# Fitting an antibody to a PEP-utilising enzyme mobile domain

How does an antibody grip glycine-rich loops that offer mostly backbone, alongside a helix that mixes greasy and charged side chains? That is the problem posed by this target, a PEP-utilising enzyme mobile domain-containing protein from Actinomycetes.

Target: MSDSSAVADLAGTPGSLGRASGPARVVHGPDDFARVLPGDVLVCRFTEPAWTALFGVVAAVVTETGGVLSHAAIVAREYGIPAVLAVSGAMTTLRDGETVTVDGGAGRVAA

Starting antibody Fv: VH: EVQLVQSGAEVKKPGASVKVSCKASGYTFTSSDMHWVRQAPGQGLEWIGYIEPSYGDPTYARKFQGRVTMTADTSTSTVYMELSSLRSEDTAVYYCARYALENFQLISYWGQGTLVTVSS VL: DVQVTQSPSSLSASVGDRVTITCRSSQSLSLSILIKLISWYLHKPGKAPQLLIYEGSNRASGVPDRFSGSGSGTDFTLTISSLQPEDFATYYCQQTLDNRLTFGQGTKVEIK

A model of the two together, with the target as the first chain:
Amino acid sequence: MSDSSAVADLAGTPGSLGRASGPARVVHGPDDFARVLPGDVLVCRFTEPAWTALFGVVAAVVTETGGVLSHAAIVAREYGIPAVLAVSGAMTTLRDGETVTVDGGAGRVAA
Amino acid sequence: EVQLVQSGAEVKKPGASVKVSCKASGYTFTSSDMHWVRQAPGQGLEWIGYIEPSYGDPTYARKFQGRVTMTADTSTSTVYMELSSLRSEDTAVYYCARYALENFQLISYWGQGTLVTVSS
Amino acid sequence: DVQVTQSPSSLSASVGDRVTITCRSSQSLSLSILIKLISWYLHKPGKAPQLLIYEGSNRASGVPDRFSGSGSGTDFTLTISSLQPEDFATYYCQQTLDNRLTFGQGTKVEIK
Repeated sequence: MSDSSAVADLAGTPGSLGRASGPARVVHGPDDFARVLPGDVLVCRFTEPAWTALFGVVAAVVTETGGVLSHAAIVAREYGIPAVLAVSGAMTTLRDGETVTVDGGAGRVAA
Repeated sequence: EVQLVQSGAEVKKPGASVKVSCKASGYTFTSSDMHWVRQAPGQGLEWIGYIEPSYGDPTYARKFQGRVTMTADTSTSTVYMELSSLRSEDTAVYYCARYALENFQLISYWGQGTLVTVSS
Repeated sequence: DVQVTQSPSSLSASVGDRVTITCRSSQSLSLSILIKLISWYLHKPGKAPQLLIYEGSNRASGVPDRFSGSGSGTDFTLTISSLQPEDFATYYCQQTLDNRLTFGQGTKVEIK
């Protein structure tokens, strides 16, 4: 468990190319879906088919687990939005509402 | 260049365990998960699971849940797959595999395979 | 778990033939008209498997144009437009829907 509140520069697996910035939206499950606004960066542990509609409104995706064959990576590539996967501690390090930049090609997330 | 080099062939008795290693090089070890796939003689490919080295958090196929343990050692860039309570049906070639997104295309990298023979 | 079943289990063909292999899943692998959660592999004895097609229709790096993937819903097809000598192998589909990446049972393509 990471408890750092310093400037975040997190690394993970490149899942979908591109670069985008927006407010981090930490989503634990379907109960949080209503909090997701257009242009948000979706931050979650992983995604499942029920989450697919969110990809139509978010600017980028960050997951704590998964790789290039995961649901999040596949759907992000199809929607043409950047994604970084397997970012350890993303849900606790990235604060809900703070602006983050996702670089899917470099596999990096900066706050 | 990416390389996945696996440990050598093993001969085991039923009931034993086997631990196969896969040493990775040529990429940032923690930026990619590692999959394990096997093929028994006369059988098809069978996905066993994957591990995310930075998390150390594996996901296993239901068939292997409870018998397989995957671990990663970031200091040596090595992933391990341990299969316990071996049966003759576990005789197979075991592969580690990595997938990456490069220049808008997926690419796969595979270890050379490790034959595990389970016989009495 | 999501199950995938291939047809046929084996087939005999000659160099130059058009070959089709089908894969049927227990659940839809189409999340939308454009998102297909299926991959195809080639495997020869003594060699590592080779990714051919991912996300339904995308060729992996280095895969020749004669390989194509199509389909939607629960039914998917791998087509080899003109079989070459190096294409005699066993082919597998793999679902990627649920983070447990199940292979089909395989289709062996043999020389006639």

All structures and binding outcomes here are computed, not measured. Numbering runs sequentially along each chain. Antibody residues are marked VH or VL, and unmarked residues are the target's.

## VH Asp33→Thr + VH Asp57→Phe + VH Tyr99→Ala

VH Asp33 grazes Gly66 and Gly67, VH Asp57 brushes Arg45, and VH Tyr99 in CDR-H3 rests on Val68 and Leu69. Would these edits give a better binder?

No, the prediction is far worse, with no reliable placement on the target. Losing the ring over two hydrophobic residues is a plausible cause, though not an isolated one.

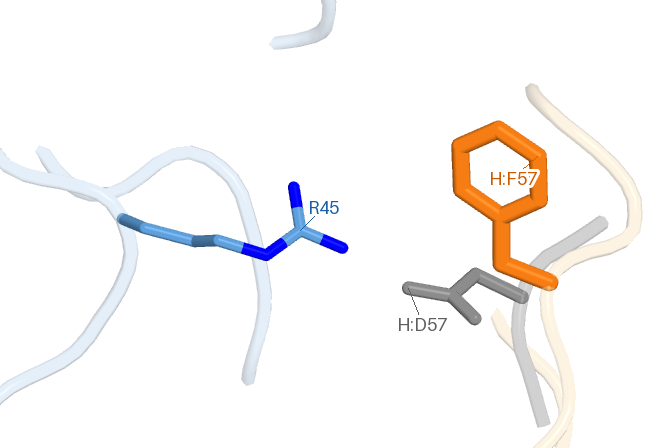
VH Asp57→Phe near Arg45, overlaid on the earlier pose, with the old side chain gray, the new orange and the target blue. In every panel, a dashed line is a polar contact in that particular model; the text goes by what most predictions agree on, which may be fewer bonds.

## VH Met34→Ile

VH Met34 in CDR-H1 has no lasting target contact. Does isoleucine do anything to binding?

Not really, the modelled effect is neutral. Isoleucine makes no steady contact either, and the starting design remains the running best.

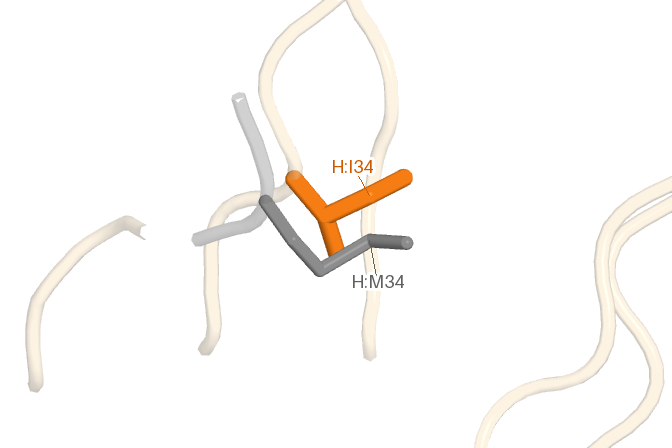
VH Met34→Ile, with no target residue close enough to draw.

## VH Leu101→Met + VL Asn99→Tyr

VH Leu101 in CDR-H3 lies along Gly15, Ser16 and Leu17, while VL Asn99 has no steady partner. Is this pair an upgrade?

No, it is a large predicted downgrade, and the binding position becomes uncertain. Branched leucine may fit that stretch better, or the added tyrosine may disturb CDR-L3.

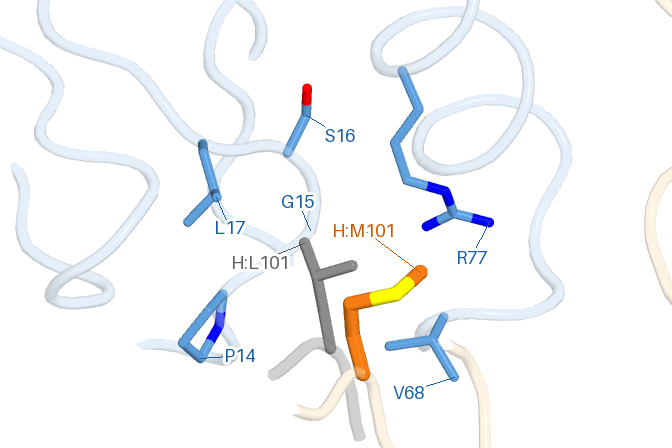
VH Leu101→Met beside Gly15, Ser16 and Leu17.

## VH Glu52→Asp + VL Ile35→Phe + VL Leu37→Phe

VH Glu52 touches Thr65 and hydrogen-bonds to the Gly66 backbone. In CDR-L1, VL Ile35 meets Val75, Glu78 and Tyr79, and VL Leu37 meets Ile74. Which binds more strongly, the variant or the running best?

Neither, as modelled. VL Phe35 contacts Thr52, Glu78 and Tyr79, and VL Phe37 covers His71, Ile74 and Val75, but the shorter VH Asp52 loses the hydrogen bond. Gains and losses may cancel, and the edits are dropped.

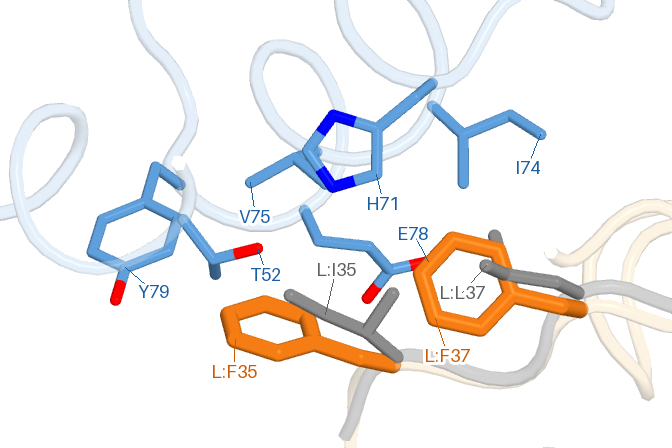
VL Ile35→Phe + VL Leu37→Phe among Thr52, His71, Ile74, Val75, Glu78 and Tyr79.

## VH Ser31→Gly + VL Ile35→Leu + VL Glu55→Pro

The VH Ser31 backbone hydrogen-bonds to Thr13, and VL Ile35 leans on the helix. VL Glu55 in CDR-L2 touches Ile74 and forms a salt bridge with Arg77. Would this variant bind better?

No, it is expected to bind far worse, and no convincing complex emerges. Proline cannot keep the salt bridge and constrains the backbone, making it a suspect.

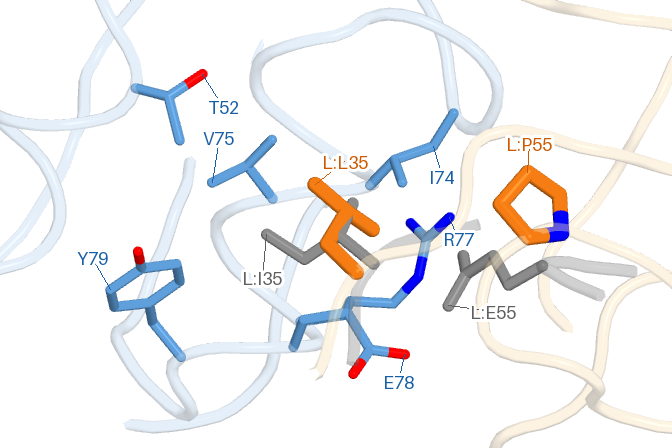
VL Ile35→Leu + VL Glu55→Pro near Ile74, Val75, Arg77 and Glu78.

## VH Asp33→His + VH Phe104→Leu + VL Glu55→Phe

VH Asp33 skims Gly66 and Gly67, VH Phe104 in CDR-H3 covers Leu17, and VL Glu55 pairs with Arg77. Do these edits affect binding?

Yes, predicted binding weakens greatly, leaving the orientation unresolved. Removing the charge opposite Arg77 may again contribute.

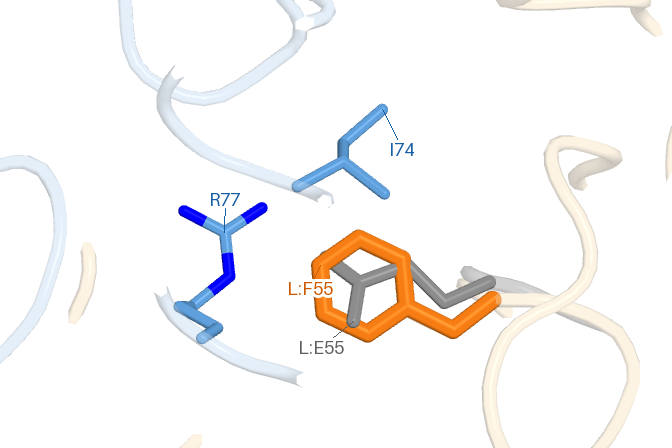
VL Glu55→Phe near Ile74 and Arg77, overlaid on the earlier pose.

## VL Leu31→Val + VL Leu101→Ile

VL Leu31 sits against Pro49, and VL Leu101 in CDR-L3 just reaches Leu69. Are these edits an upgrade?

No, they are a steep computed downgrade, without a dependable fit. Both add branching next to the backbone, which might reshape the loops, but the contacts do not explain so large a loss.

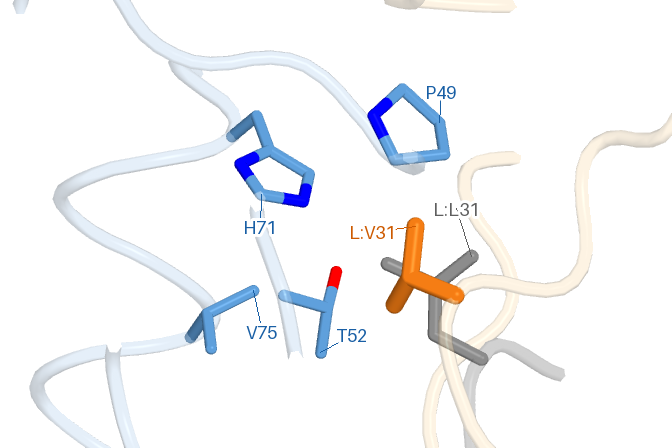
VL Leu31→Val near Pro49, Thr52, His71 and Val75.

## VL Leu101→Trp

VL Leu101 makes only glancing contact with Leu69. Which binds more strongly, the tryptophan variant or the running best?

The running best is predicted to be stronger. The variant cannot be placed with confidence, perhaps because the bulky ring lacks room.

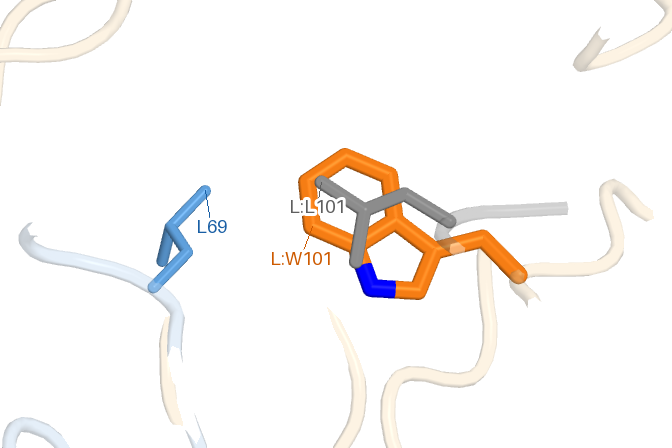
VL Leu101→Trp beside Leu69.

## VH Ala100→Glu + VL Ile35→Phe

VH Ala100 in CDR-H3 grazes Val68, and VL Ile35 touches Val75, Glu78 and Tyr79. Would this pair make a better binder?

No, the modelled binder is far worse, with an ill-defined interface. VL Phe35 has already appeared in a neutral variant, so suspicion leans toward the new charge near hydrophobic Val68.

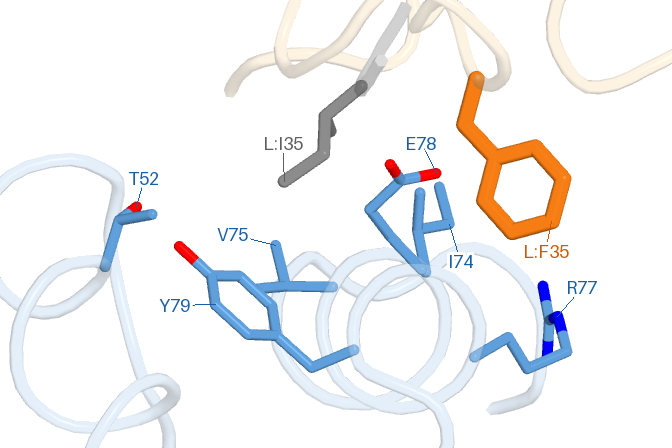
VL Ile35→Phe near Thr52, Val75, Glu78 and Tyr79.

## VH Phe104→Ser + VL Leu37→Trp

VH Phe104 rests on Leu17, and VL Leu37 on Ile74. Does replacing them change binding?

Yes, predicted binding strengthens, and this variant becomes the running best. VL Trp37 spans His71, Ile74 and Val75, while VH Ser104 hardly reaches Leu17. VH Tyr55 lets go of Glu64, and VL Ile35 of Tyr79. The broad ring on the helix probably helps, although neither edit is tested alone and phenylalanine reaches the same residues in a neutral variant.

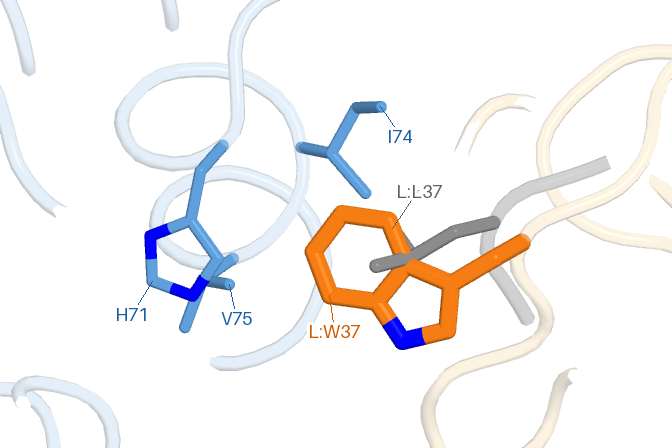
VL Leu37→Trp against His71, Ile74 and Val75.

## VH Leu101→Ser + VH Leu106→Met

In CDR-H3, VH Leu101 covers Gly15 through Leu17, and VH Leu106 contacts Val68 and Arg77. Is this an upgrade on the new running best?

No, it is a severe predicted downgrade, with no trustworthy arrangement. Both variants that replace VH Leu101 fare badly, suggesting that its shape matters, though each carries another edit.

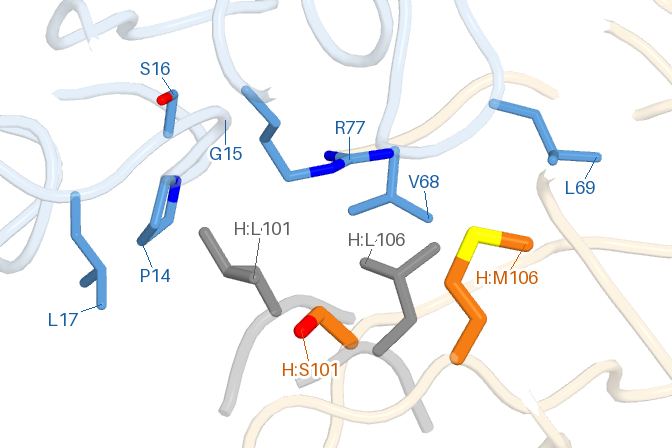
VH Leu101→Ser + VH Leu106→Met near Gly15, Ser16, Leu17, Val68 and Arg77.

## VH Asp33→Leu + VL Glu55→Ser + VL Leu97→Phe

VH Asp33 brushes Gly67, and VL Leu97 brushes Pro49. VL Glu55 touches Ile74 and pairs with Arg77, close to like-charged Glu78. Is the variant or the running best stronger?

The running best, by a wide computed margin. The variant's placement is doubtful. Serine gives up the salt bridge, but every variant replacing VH Asp33 also fares badly, so the cause stays open.

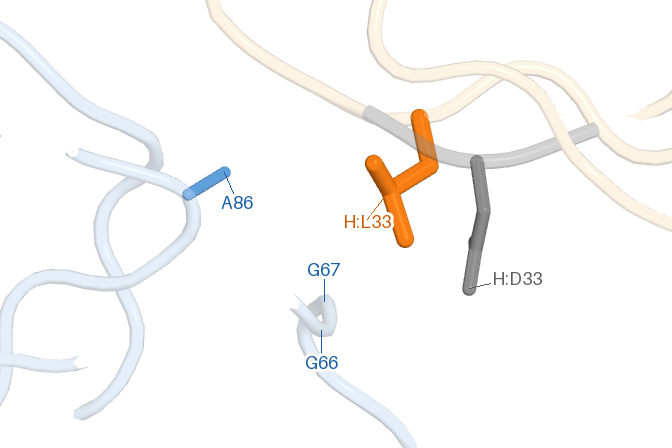
VH Asp33→Leu near Gly66, Gly67 and Ala86.

## VH Glu52→His

VH Glu52 in CDR-H2 lies against Thr65 and bonds to the Gly66 backbone. Would histidine give a better binder?

Yes, a far better one in the prediction, and the edit is carried forward. VH His52 hydrogen-bonds to Thr13 and rests on Ala86. VH Ser54 now bonds to the Ala86 backbone, while VH Tyr55 bonds to the Gly66 backbone and touches Ala86. VH Leu106 loses Val68. Histidine, able to donate as well as accept hydrogen bonds, seems to let the whole loop form a richer network.

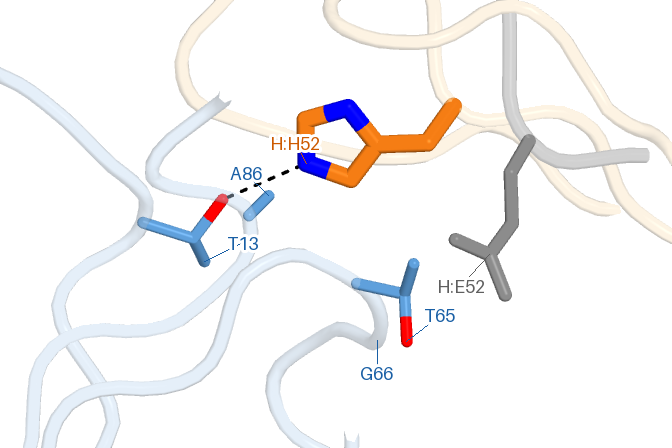
VH Glu52→His among Thr13, Thr65, Gly66 and Ala86.

## VH Ser31→Asp

VH Ser31 in CDR-H1 holds Thr13 through its own backbone. Does aspartate make any difference?

Yes, it weakens modelled binding. The backbone bond survives, and VL Ile33 even gains contact with Thr52 and Tyr79, so the contacts do not explain the loss.

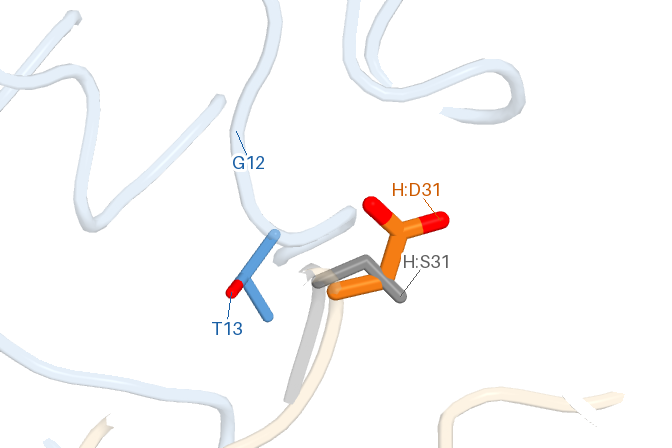
VH Ser31→Asp beside Gly12 and Thr13.

## VH Ala100→Glu

VH Ala100 lightly touches Val68. Is glutamate, this time alone, an upgrade?

No, it is a predicted downgrade. Glutamate finds no steady partner, although VH Leu106 regains Val68. A larger, charged side chain may be costly to accommodate here.

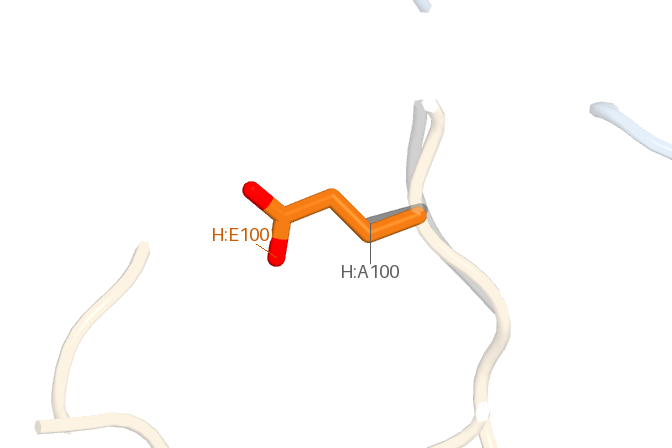
VH Ala100→Glu, with no target residue near enough to show.

## VH Ile107→Lys + VL Glu55→Asp + VL Arg100→Ile

VH Ile107 and VL Arg100 lack steady target contacts. VL Glu55 touches Ile74 and bridges to Arg77, near Glu78. Which binds more strongly, this variant or the running best?

The variant is predicted to be stronger, and its edits are kept. VL Asp55 retains the Arg77 bridge but no longer touches Ile74 or crowds Glu78, which gains a salt bridge with VL Lys36. VH Leu106 trades Arg77 for Val68, and VL Ile35 leaves Val75 and Glu78. Better charge pairing is a likely reason, though the other two edits, still without steady contacts, could act indirectly.

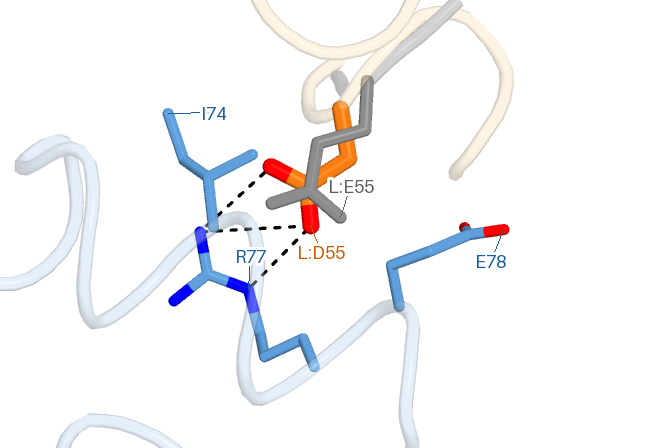
VL Glu55→Asp near Ile74, Arg77 and Glu78.

## What this target wants

The overall best carries VH Glu52→His + VH Phe104→Ser + VH Ile107→Lys + VL Leu37→Trp + VL Glu55→Asp + VL Arg100→Ile. It is predicted to bind far better than the start, with a confidently modelled interface.

Final design: VH: EVQLVQSGAEVKKPGASVKVSCKASGYTFTSSDMHWVRQAPGQGLEWIGYIHPSYGDPTYARKFQGRVTMTADTSTSTVYMELSSLRSEDTAVYYCARYALENSQLKSYWGQGTLVTVSS VL: DVQVTQSPSSLSASVGDRVTITCRSSQSLSLSILIKWISWYLHKPGKAPQLLIYDGSNRASGVPDRFSGSGSGTDFTLTISSLQPEDFATYYCQQTLDNILTFGQGTKVEIK

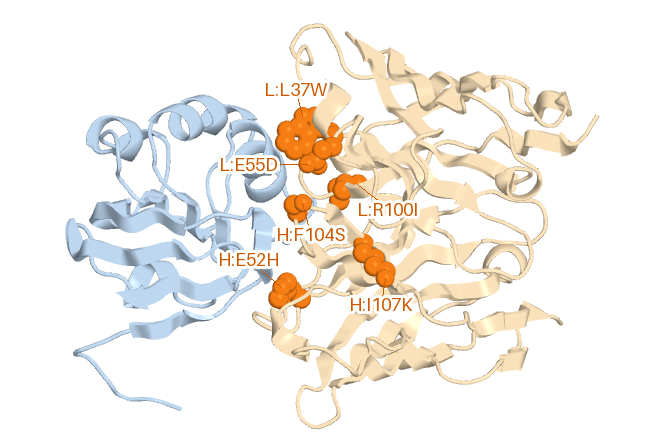
The final complex, with the target pale blue, the binder pale orange and the changed side chains as orange spheres.

Against Thr13, Gly66 and Ala86, the predictions favor neutral hydrogen-bonding groups: VH His52, Ser54 and Tyr55, plus the VH Ser31 backbone. Only the histidine's benefit is shown by a single edit.

They also favor hydrophobic cover, with VH Leu101 along Gly15 to Leu17, VH Tyr99 over Val68 and Leu69, and VL Trp37 across the helix. VH Leu106 and VL Thr96 add packing at Val68 and Leu69 respectively. At the helix's charged end, they favor a short acid, VL Asp55, opposite Arg77 and a base, VL Lys36, opposite Glu78.

The predictions argue against VH Asp31, VH Glu100 and VL Trp101. Less certainly, since those edits come in groups, they discourage replacing VH Asp33, VH Tyr99 or VH Leu101, or removing the acid at VL position 55.